Designing a nanobody against UPF0250 protein H0U71_04335

The target is UPF0250 protein H0U71_04335 from Gammaproteobacteria, with this sequence: MYEGNGIGFEFPCIFPIKVMGKNNVEFEIRILAIIRKHSPDLGEAAIKIRHSKAGTYMSITAMIPAKSKEQLDEIYQELTSEKLVLMVL

The starting nanobody, numbered sequentially along the chain, is: QVQLVESGGGLVQAGGSLRLSCTASGRTFDILMLAWFRQAPGKEREFLATVKVRTGRIYYMDSVKGRFTISRDKGKNTVYLQMDSLKPEDTAVYYCTALLFLLKGKSYWGQGTQVTVSS

Predicted complex (target, then binder):
Amino acid sequence: MYEGNGIGFEFPCIFPIKVMGKNNVEFEIRILAIIRKHSPDLGEAAIKIRHSKAGTYMSITAMIPAKSKEQLDEIYQELTSEKLVLMVL
Amino acid sequence: QVQLVESGGGLVQAGGSLRLSCTASGRTFDILMLAWFRQAPGKEREFLATVKVRTGRIYYMDSVKGRFTISRDKGKNTVYLQMDSLKPEDTAVYYCTALLFLLKGKSYWGQGTQVTVSS
Repeated sequence: MYEGNGIGFEFPCIFPIKVMGKNNVEFEIRILAIIRKHSPDLGEAAIKIRHSKAGTYMSITAMIPAKSKEQLDEIYQELTSEKLVLMVL
Repeated sequence: QVQLVESGGGLVQAGGSLRLSCTASGRTFDILMLAWFRQAPGKEREFLATVKVRTGRIYYMDSVKGRFTISRDKGKNTVYLQMDSLKPEDTAVYYCTALLFLLKGKSYWGQGTQVTVSS
């Protein structure tokens, strides 16, 4: 079990990452590209896309087959740097 | 263990101002993103504003742009929401959320602080 820096995860594991942005196709394309860059083994069934009731926002949830803390850190860092990302949950 | 505590809510008249605070406590050191949401009775939780800590990039929803200002205390895990020119439709429970360094792998939410704007 990995406990360093406050994480209690054992790798490998399935790690959910939810990304929120404005509802547009560019957001979806960009976010999936970022995630698949760091997790090329991510299957289509591991991705869920939801829209807010008003249709203003969308979210992408990816169930990452995570192999290490470093992999997840890289995903989070690139996502939080992305201009189209409003929040990562 | 991480906790978020919102404060600064209260009753204010239309046109007035309030400053909300949100402090993260516990075993956390780095914040990647901070955001404010609100929820009025019978409505969905509404995203208001966010700041990306590393880049400093701030985004405000159009409904609050120009009236609300998000800021952060560099020496602390505290984020503020300065709310000016308040309107009755701003009445809601205000929540903060923080995406801390990945070590917990999720965003954390506070219990909320009530803001009531009377006319």

Every structure and binding effect here, however plausible, is computed rather than measured.

The first design combines R54I in CDR2 with L103A in CDR3. R54 only grazes target Q77 and S81, while L103 rests against target I7 and K69. With both substitutions, the binder likely ranks below the starting design, which remains the running best. The model finds no reliable placement for it. Lost hydrophobic contact at 103 could be the cause, but the two changes cannot be separated.

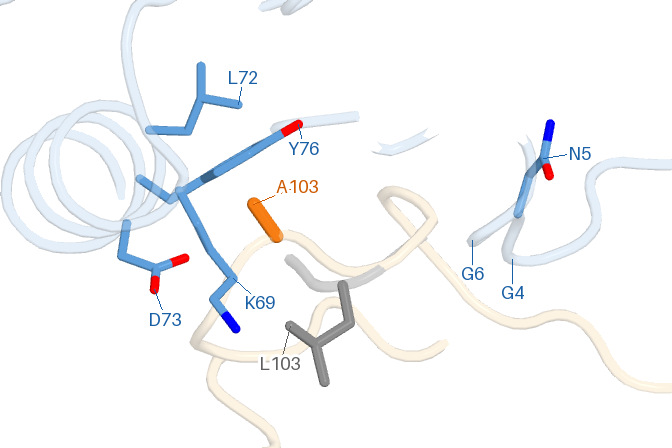
L103A near target G6, K69 and D73, with the old side chain in gray, the new one in orange and the target's residues in blue. Each close-up shows one of several predicted models, with close polar atoms joined by dashes; the text counts only contacts that most of the models share.

Next come T50K and R57T, both in CDR2. T50 hydrogen-bonds to the backbone of target L86, and R57 lies against target K83 despite their like charges. With the pair in place, predicted binding falls, and the binding mode is uncertain. A long lysine may not fit where threonine meets the target's strand, though shortening R57 could equally be responsible.

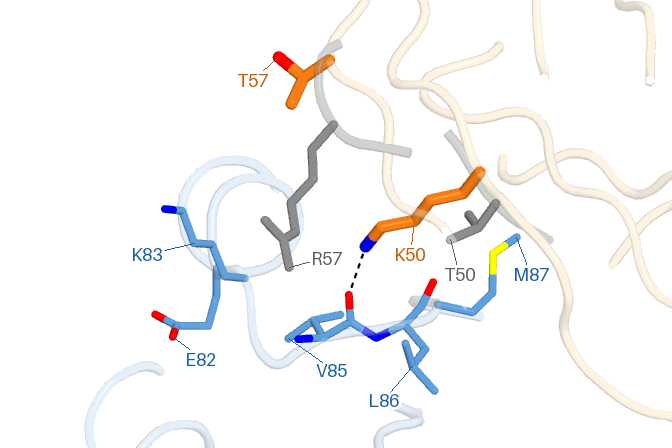
T50K and R57T beside target K83, V85 and L86.

M33Q in CDR1 is paired with T97S in CDR3. M33 contacts target T80, M87 and V88, whereas T97 just brushes M87. Following these substitutions, the modelled complex is far more stable, and this becomes the running best. Q33 stays against M87 and adds a hydrogen bond to the V88 backbone, while S97 has no persistent contact. The binder shifts: its F37 replaces A35 against target M87, K52 trades the backbones of target E82 and V85 for that of L86, and the L102 backbone bonds to target D73. An amide plausibly suits the strand's exposed backbone, but neither substitution is tested alone.

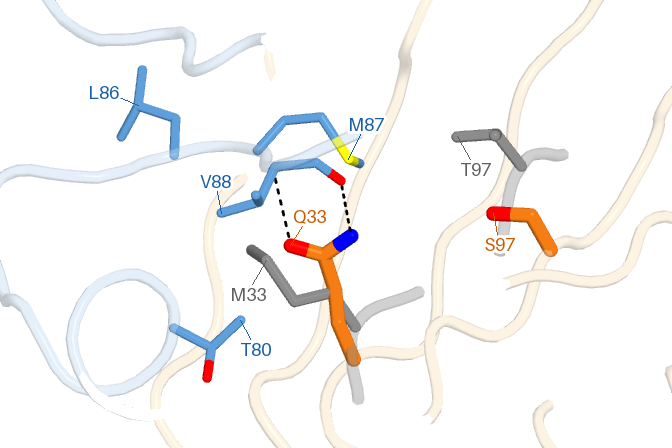
M33Q and T97S with target T80, L86, M87 and V88.

Y59W enlarges a CDR2 tyrosine that lies on target K22 and L86 and hydrogen-bonds to target Y57. Predicted affinity is compromised. The tryptophan keeps L86 and bonds to the V85 backbone, but gives up K22 and Y57, and binder L103 loses a backbone bond to target D73. Tyrosine's reach and hydroxyl seem the better match here.

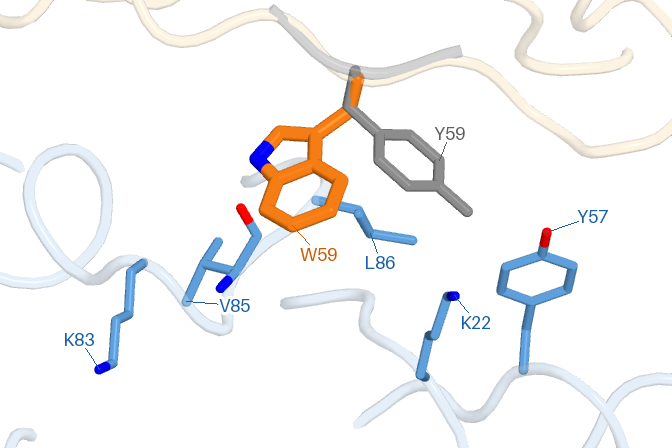
Y59W among target K22, Y57, V85 and L86.

G105E adds a side chain in CDR3, where the glycine makes a backbone-to-backbone hydrogen bond with target N5. Carrying G105E, the nanobody is probably a much stronger binder, and it takes over as the running best. The glutamate itself scarcely reaches target F9, but the binder settles differently: R54 now bonds to target Q77 and K106 to the backbone of target P16, while L103 loses its backbone bond to D73. The benefit looks indirect, perhaps because replacing a flexible glycine favors a different loop shape.

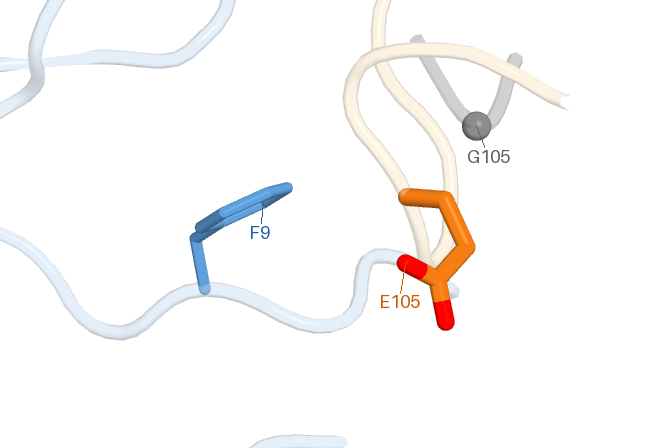
G105E beside target F9, with the old binder laid onto the new pose.

K52M removes a charge from CDR2, where the lysine leans on target T80 and bonds to the L86 backbone. With K52M, the binder likely ranks above the running best, and the substitution is kept. Methionine contacts both T80 and V85. Binder T50 takes over the L86 bond and touches M87, and R57 gains a bond to the T80 backbone, although binder Y59 and D62 lose bonds to the target's K83 backbone and Y57, respectively. A long nonpolar chain probably suits this spot because its neighbors can satisfy the polar groups.

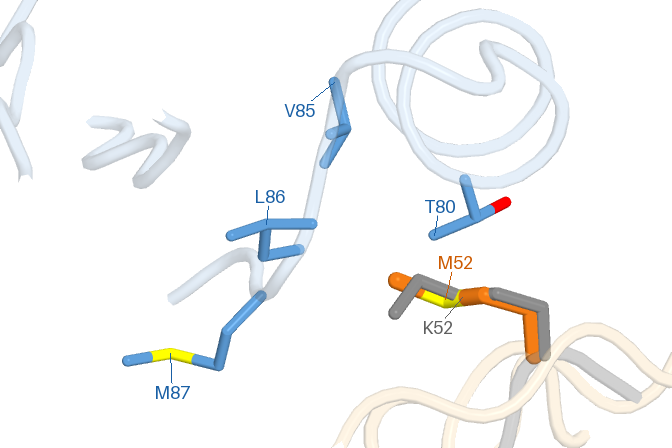
K52M with target T80, V85, L86 and M87.

M52S and T55S shorten two CDR2 side chains: the methionine against target T80 and V85, and a threonine that skims T80 and S81. With these in place, predicted binding falls steeply, and no dependable complex emerges. Serine is probably too small to fill the methionine's place, though T55S may contribute.

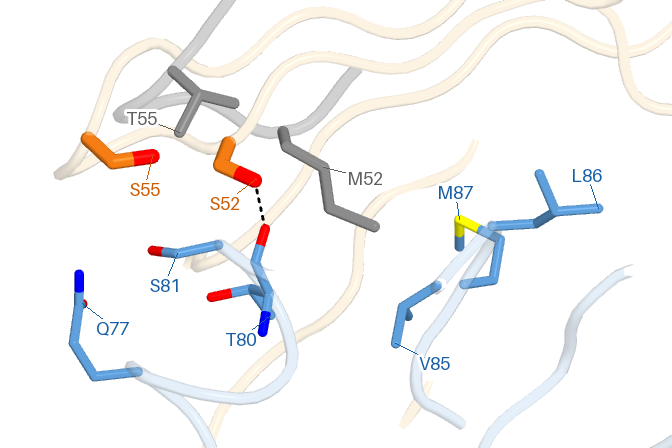
M52S and T55S near target T80, S81 and V85.

L102Q makes a CDR3 position polar. The leucine nestles against target F9, F15 and K69, and its backbone bonds to K69 and D73. Following L102Q, the modelled complex is about equally stable, so the running best keeps leucine. Glutamine makes only slight contact with D73, but neighboring L103 now reaches target L72 and bonds to D73 through its backbone. That rearrangement may offset the lost packing.

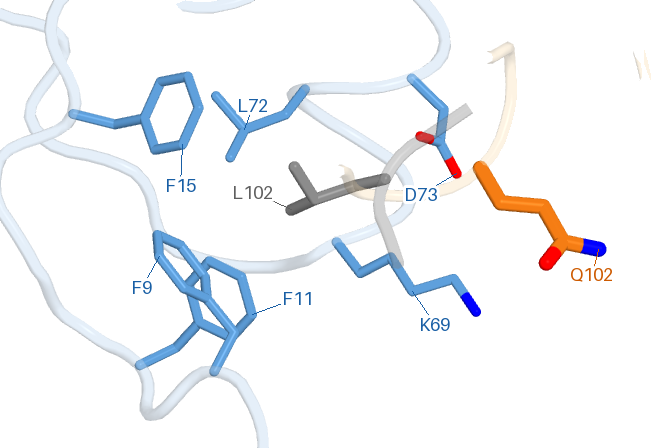
L102Q with target F9, F15, K69 and D73.

F101V trims a CDR3 ring that lies across D73 and Q77 on the target's helix. Predicted affinity is reduced. Valine still touches both residues, but binder L102 comes away from target F9 and F15. The ring may cover the helix more fully and help hold the loop in position.

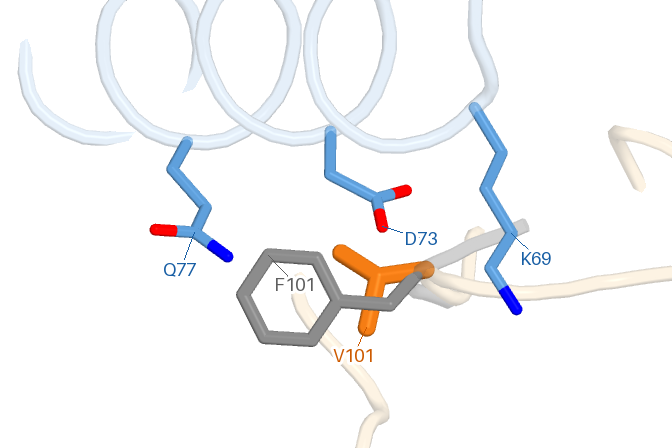
F101V against target K69, D73 and Q77.

L103S changes a CDR3 residue whose contact in the running best is a backbone-to-backbone hydrogen bond with target G8. Carrying L103S, the nanobody is probably a far weaker binder, and the model cannot place it with confidence. The contacts do not explain this, since serine could make the same bond. Leucine may help shape the loop.

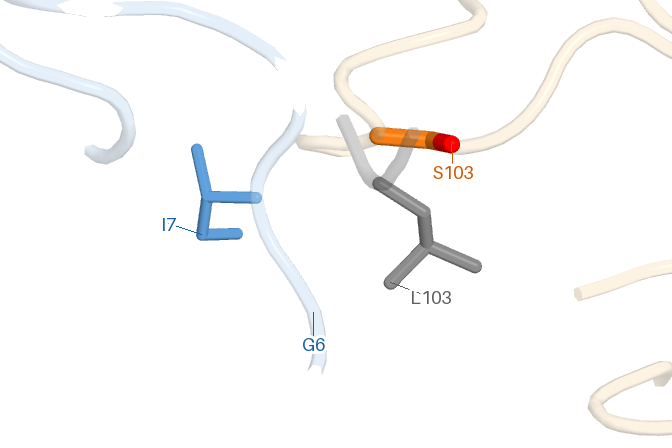
L103S near target G6 and I7, with the variant laid onto the earlier design's pose.

K106Y replaces the CDR3 lysine that runs along target F15 and bonds to the P16 backbone. With K106Y, the binder likely ranks far below the running best. Yet the tyrosine touches target F9, F15, L72, D73 and Y76 and hydrogen-bonds to D73, and binder Q33, A35 and W109 gain contacts along the target's L86–L89 strand. Meanwhile the P16 bond disappears, binder T50 lets go of L86 and M87, and L102 leaves F9. The ring may wedge in at the expense of better interactions, so added contacts are a poor guide by themselves.

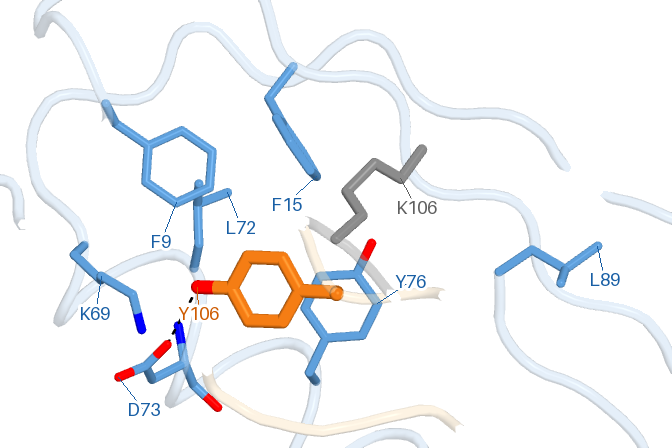
K106Y among target F9, F15, L72, D73 and Y76.

Y59I in CDR2 comes with L99I in CDR3. Y59 contacts target K22, Y57 and L86 and hydrogen-bonds to Y57, while L99 sits against target Y76 and V88. With both in place, predicted binding drops sharply, and the binder's position is unresolved. Like tryptophan, isoleucine lacks the tyrosine hydroxyl, but altered branching at 99 could also spoil the fit.

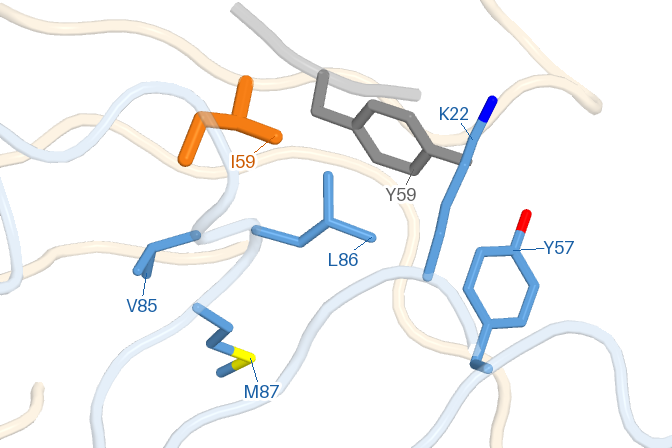
Y59I with target K22, Y57 and L86.

L102R puts a positive charge in place of the CDR3 leucine against target F9, F15 and K69. Following L102R, the modelled complex is less stable. Arginine retains only a backbone bond to target D73, although binder L103 gains target L72 and Y76, and D62 regains its bond to target Y57. Glutamine also gave up the leucine's packing without a net cost, so the extra penalty may come from arginine's size or its charge near K69.

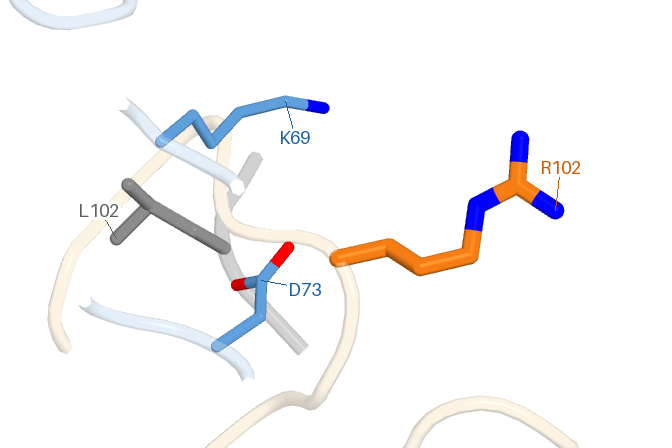
L102R beside target K69 and D73, with the old binder laid onto the new pose.

R54F and F101D both alter residues facing the target's helix: R54 in CDR2 bonds to Q77, and F101 in CDR3 covers D73 and Q77. Predicted affinity is severely compromised, with no trustworthy binding mode. Phenylalanine cannot make the arginine's hydrogen bond, and aspartate would bring a like charge close to D73. Either could account for the result.

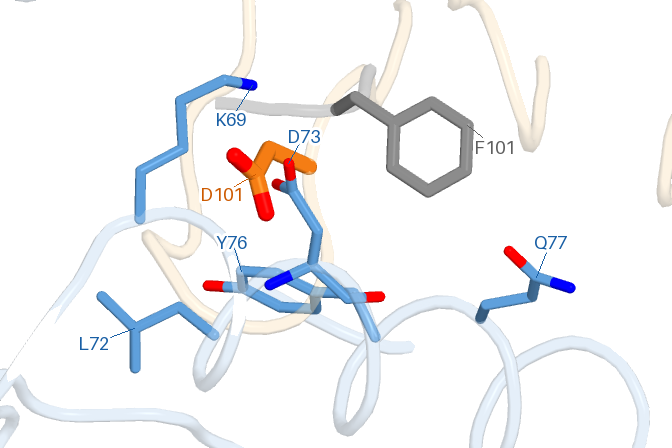
F101D near target D73, Y76 and Q77, with the variant laid onto the earlier design's pose.

L102H and L103K replace adjacent CDR3 leucines, the first against target F9, F15 and K69, the second bonded through its backbone to target G8. Carrying both, the nanobody is probably a much weaker binder, and its placement is uncertain. Since L103 appeared to compensate when 102 changed before, losing both leucines may leave no fallback, though the change at 103 might suffice alone.

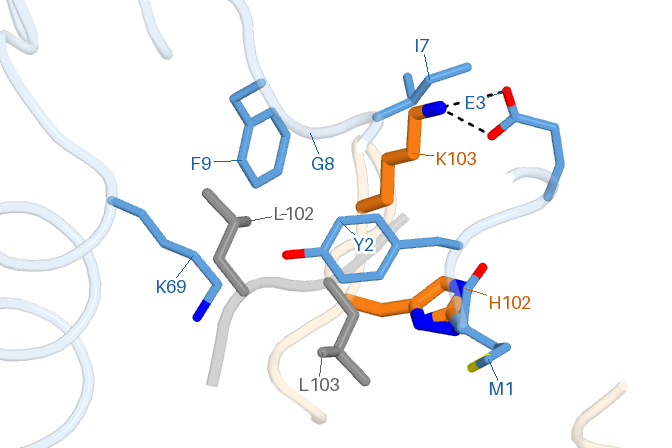
L102H and L103K near target I7, G8, F9 and K69.

R57W exchanges the CDR2 arginine that rests on target K83 and bonds to the backbones of T80, E82 and V85. With R57W, the binder likely ranks well below the running best, by a large margin, and no convincing complex forms in the model. Arginine can donate hydrogen bonds to several carbonyls where the helix ends, which neither tryptophan nor the earlier threonine is likely to reproduce.

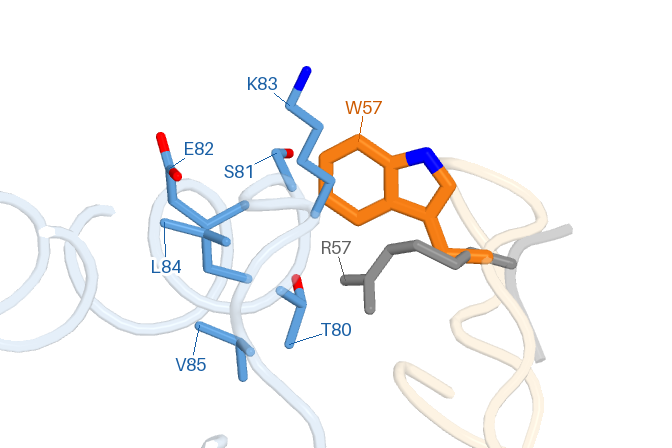
R57W beside target T80, E82, K83 and V85.

L32R introduces a charge in CDR1, where the leucine sits against target Y76 and T80. With L32R in place, predicted binding falls drastically, and the model settles on no clear orientation. This face of the helix probably needs a compact hydrophobic partner and accommodates a long, charged one poorly.

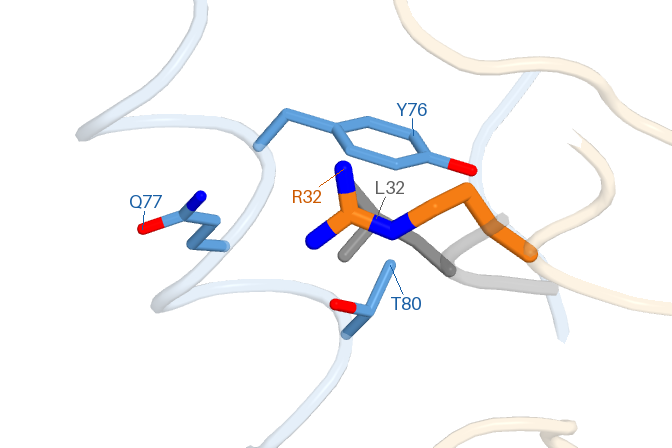
L32R with target Y76, Q77 and T80.

The best design overall carries M33Q, K52M, T97S and G105E. Its interface is confidently modelled, and it is predicted to bind far better than the start: QVQLVESGGGLVQAGGSLRLSCTASGRTFDILQLAWFRQAPGKEREFLATVMVRTGRIYYMDSVKGRFTISRDKGKNTVYLQMDSLKPEDTAVYYCSALLFLLKEKSYWGQGTQVTVSS

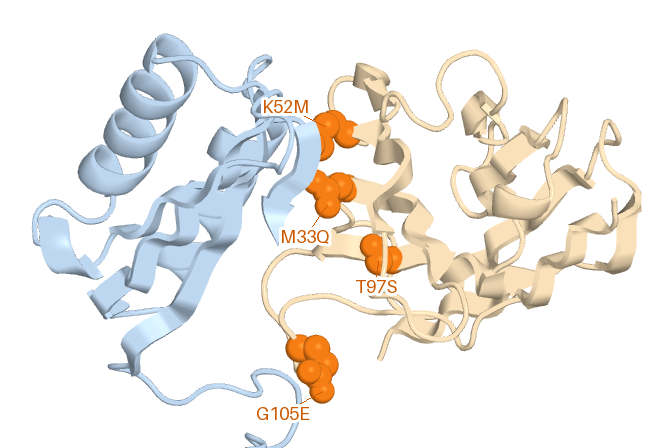
The whole final complex, with the target in pale blue, the binder in pale orange and the side chains that differ from the start as orange spheres.

Along the target's helix, the predictions favor hydrophobic cover: binder L32 and L99 against Y76, a large ring at 101 over D73 and Q77, and methionine at 52 between T80 and V85. Where the helix ends and the strand begins, they favor hydrogen bonds to the target's backbone from binder R57, T50 and Q33, although the last two are never varied alone. Binder Y59 suits target K22, Y57 and L86, and framework F37, F47 and M61 cover the neighboring surface around target M20 and M87.

In CDR3, loop shape appears to matter as much as direct contact. The predictions favor glutamate over glycine at 105, leucine at 103, and lysine at 106 reaching the target's P16 backbone, with leucine or glutamine at 102. They argue against arginine at 32 or 102, bulky aromatics at 57 or 106, replacing the tyrosine at 59, and shrinking the side chains at 101, 103 or, probably, 52.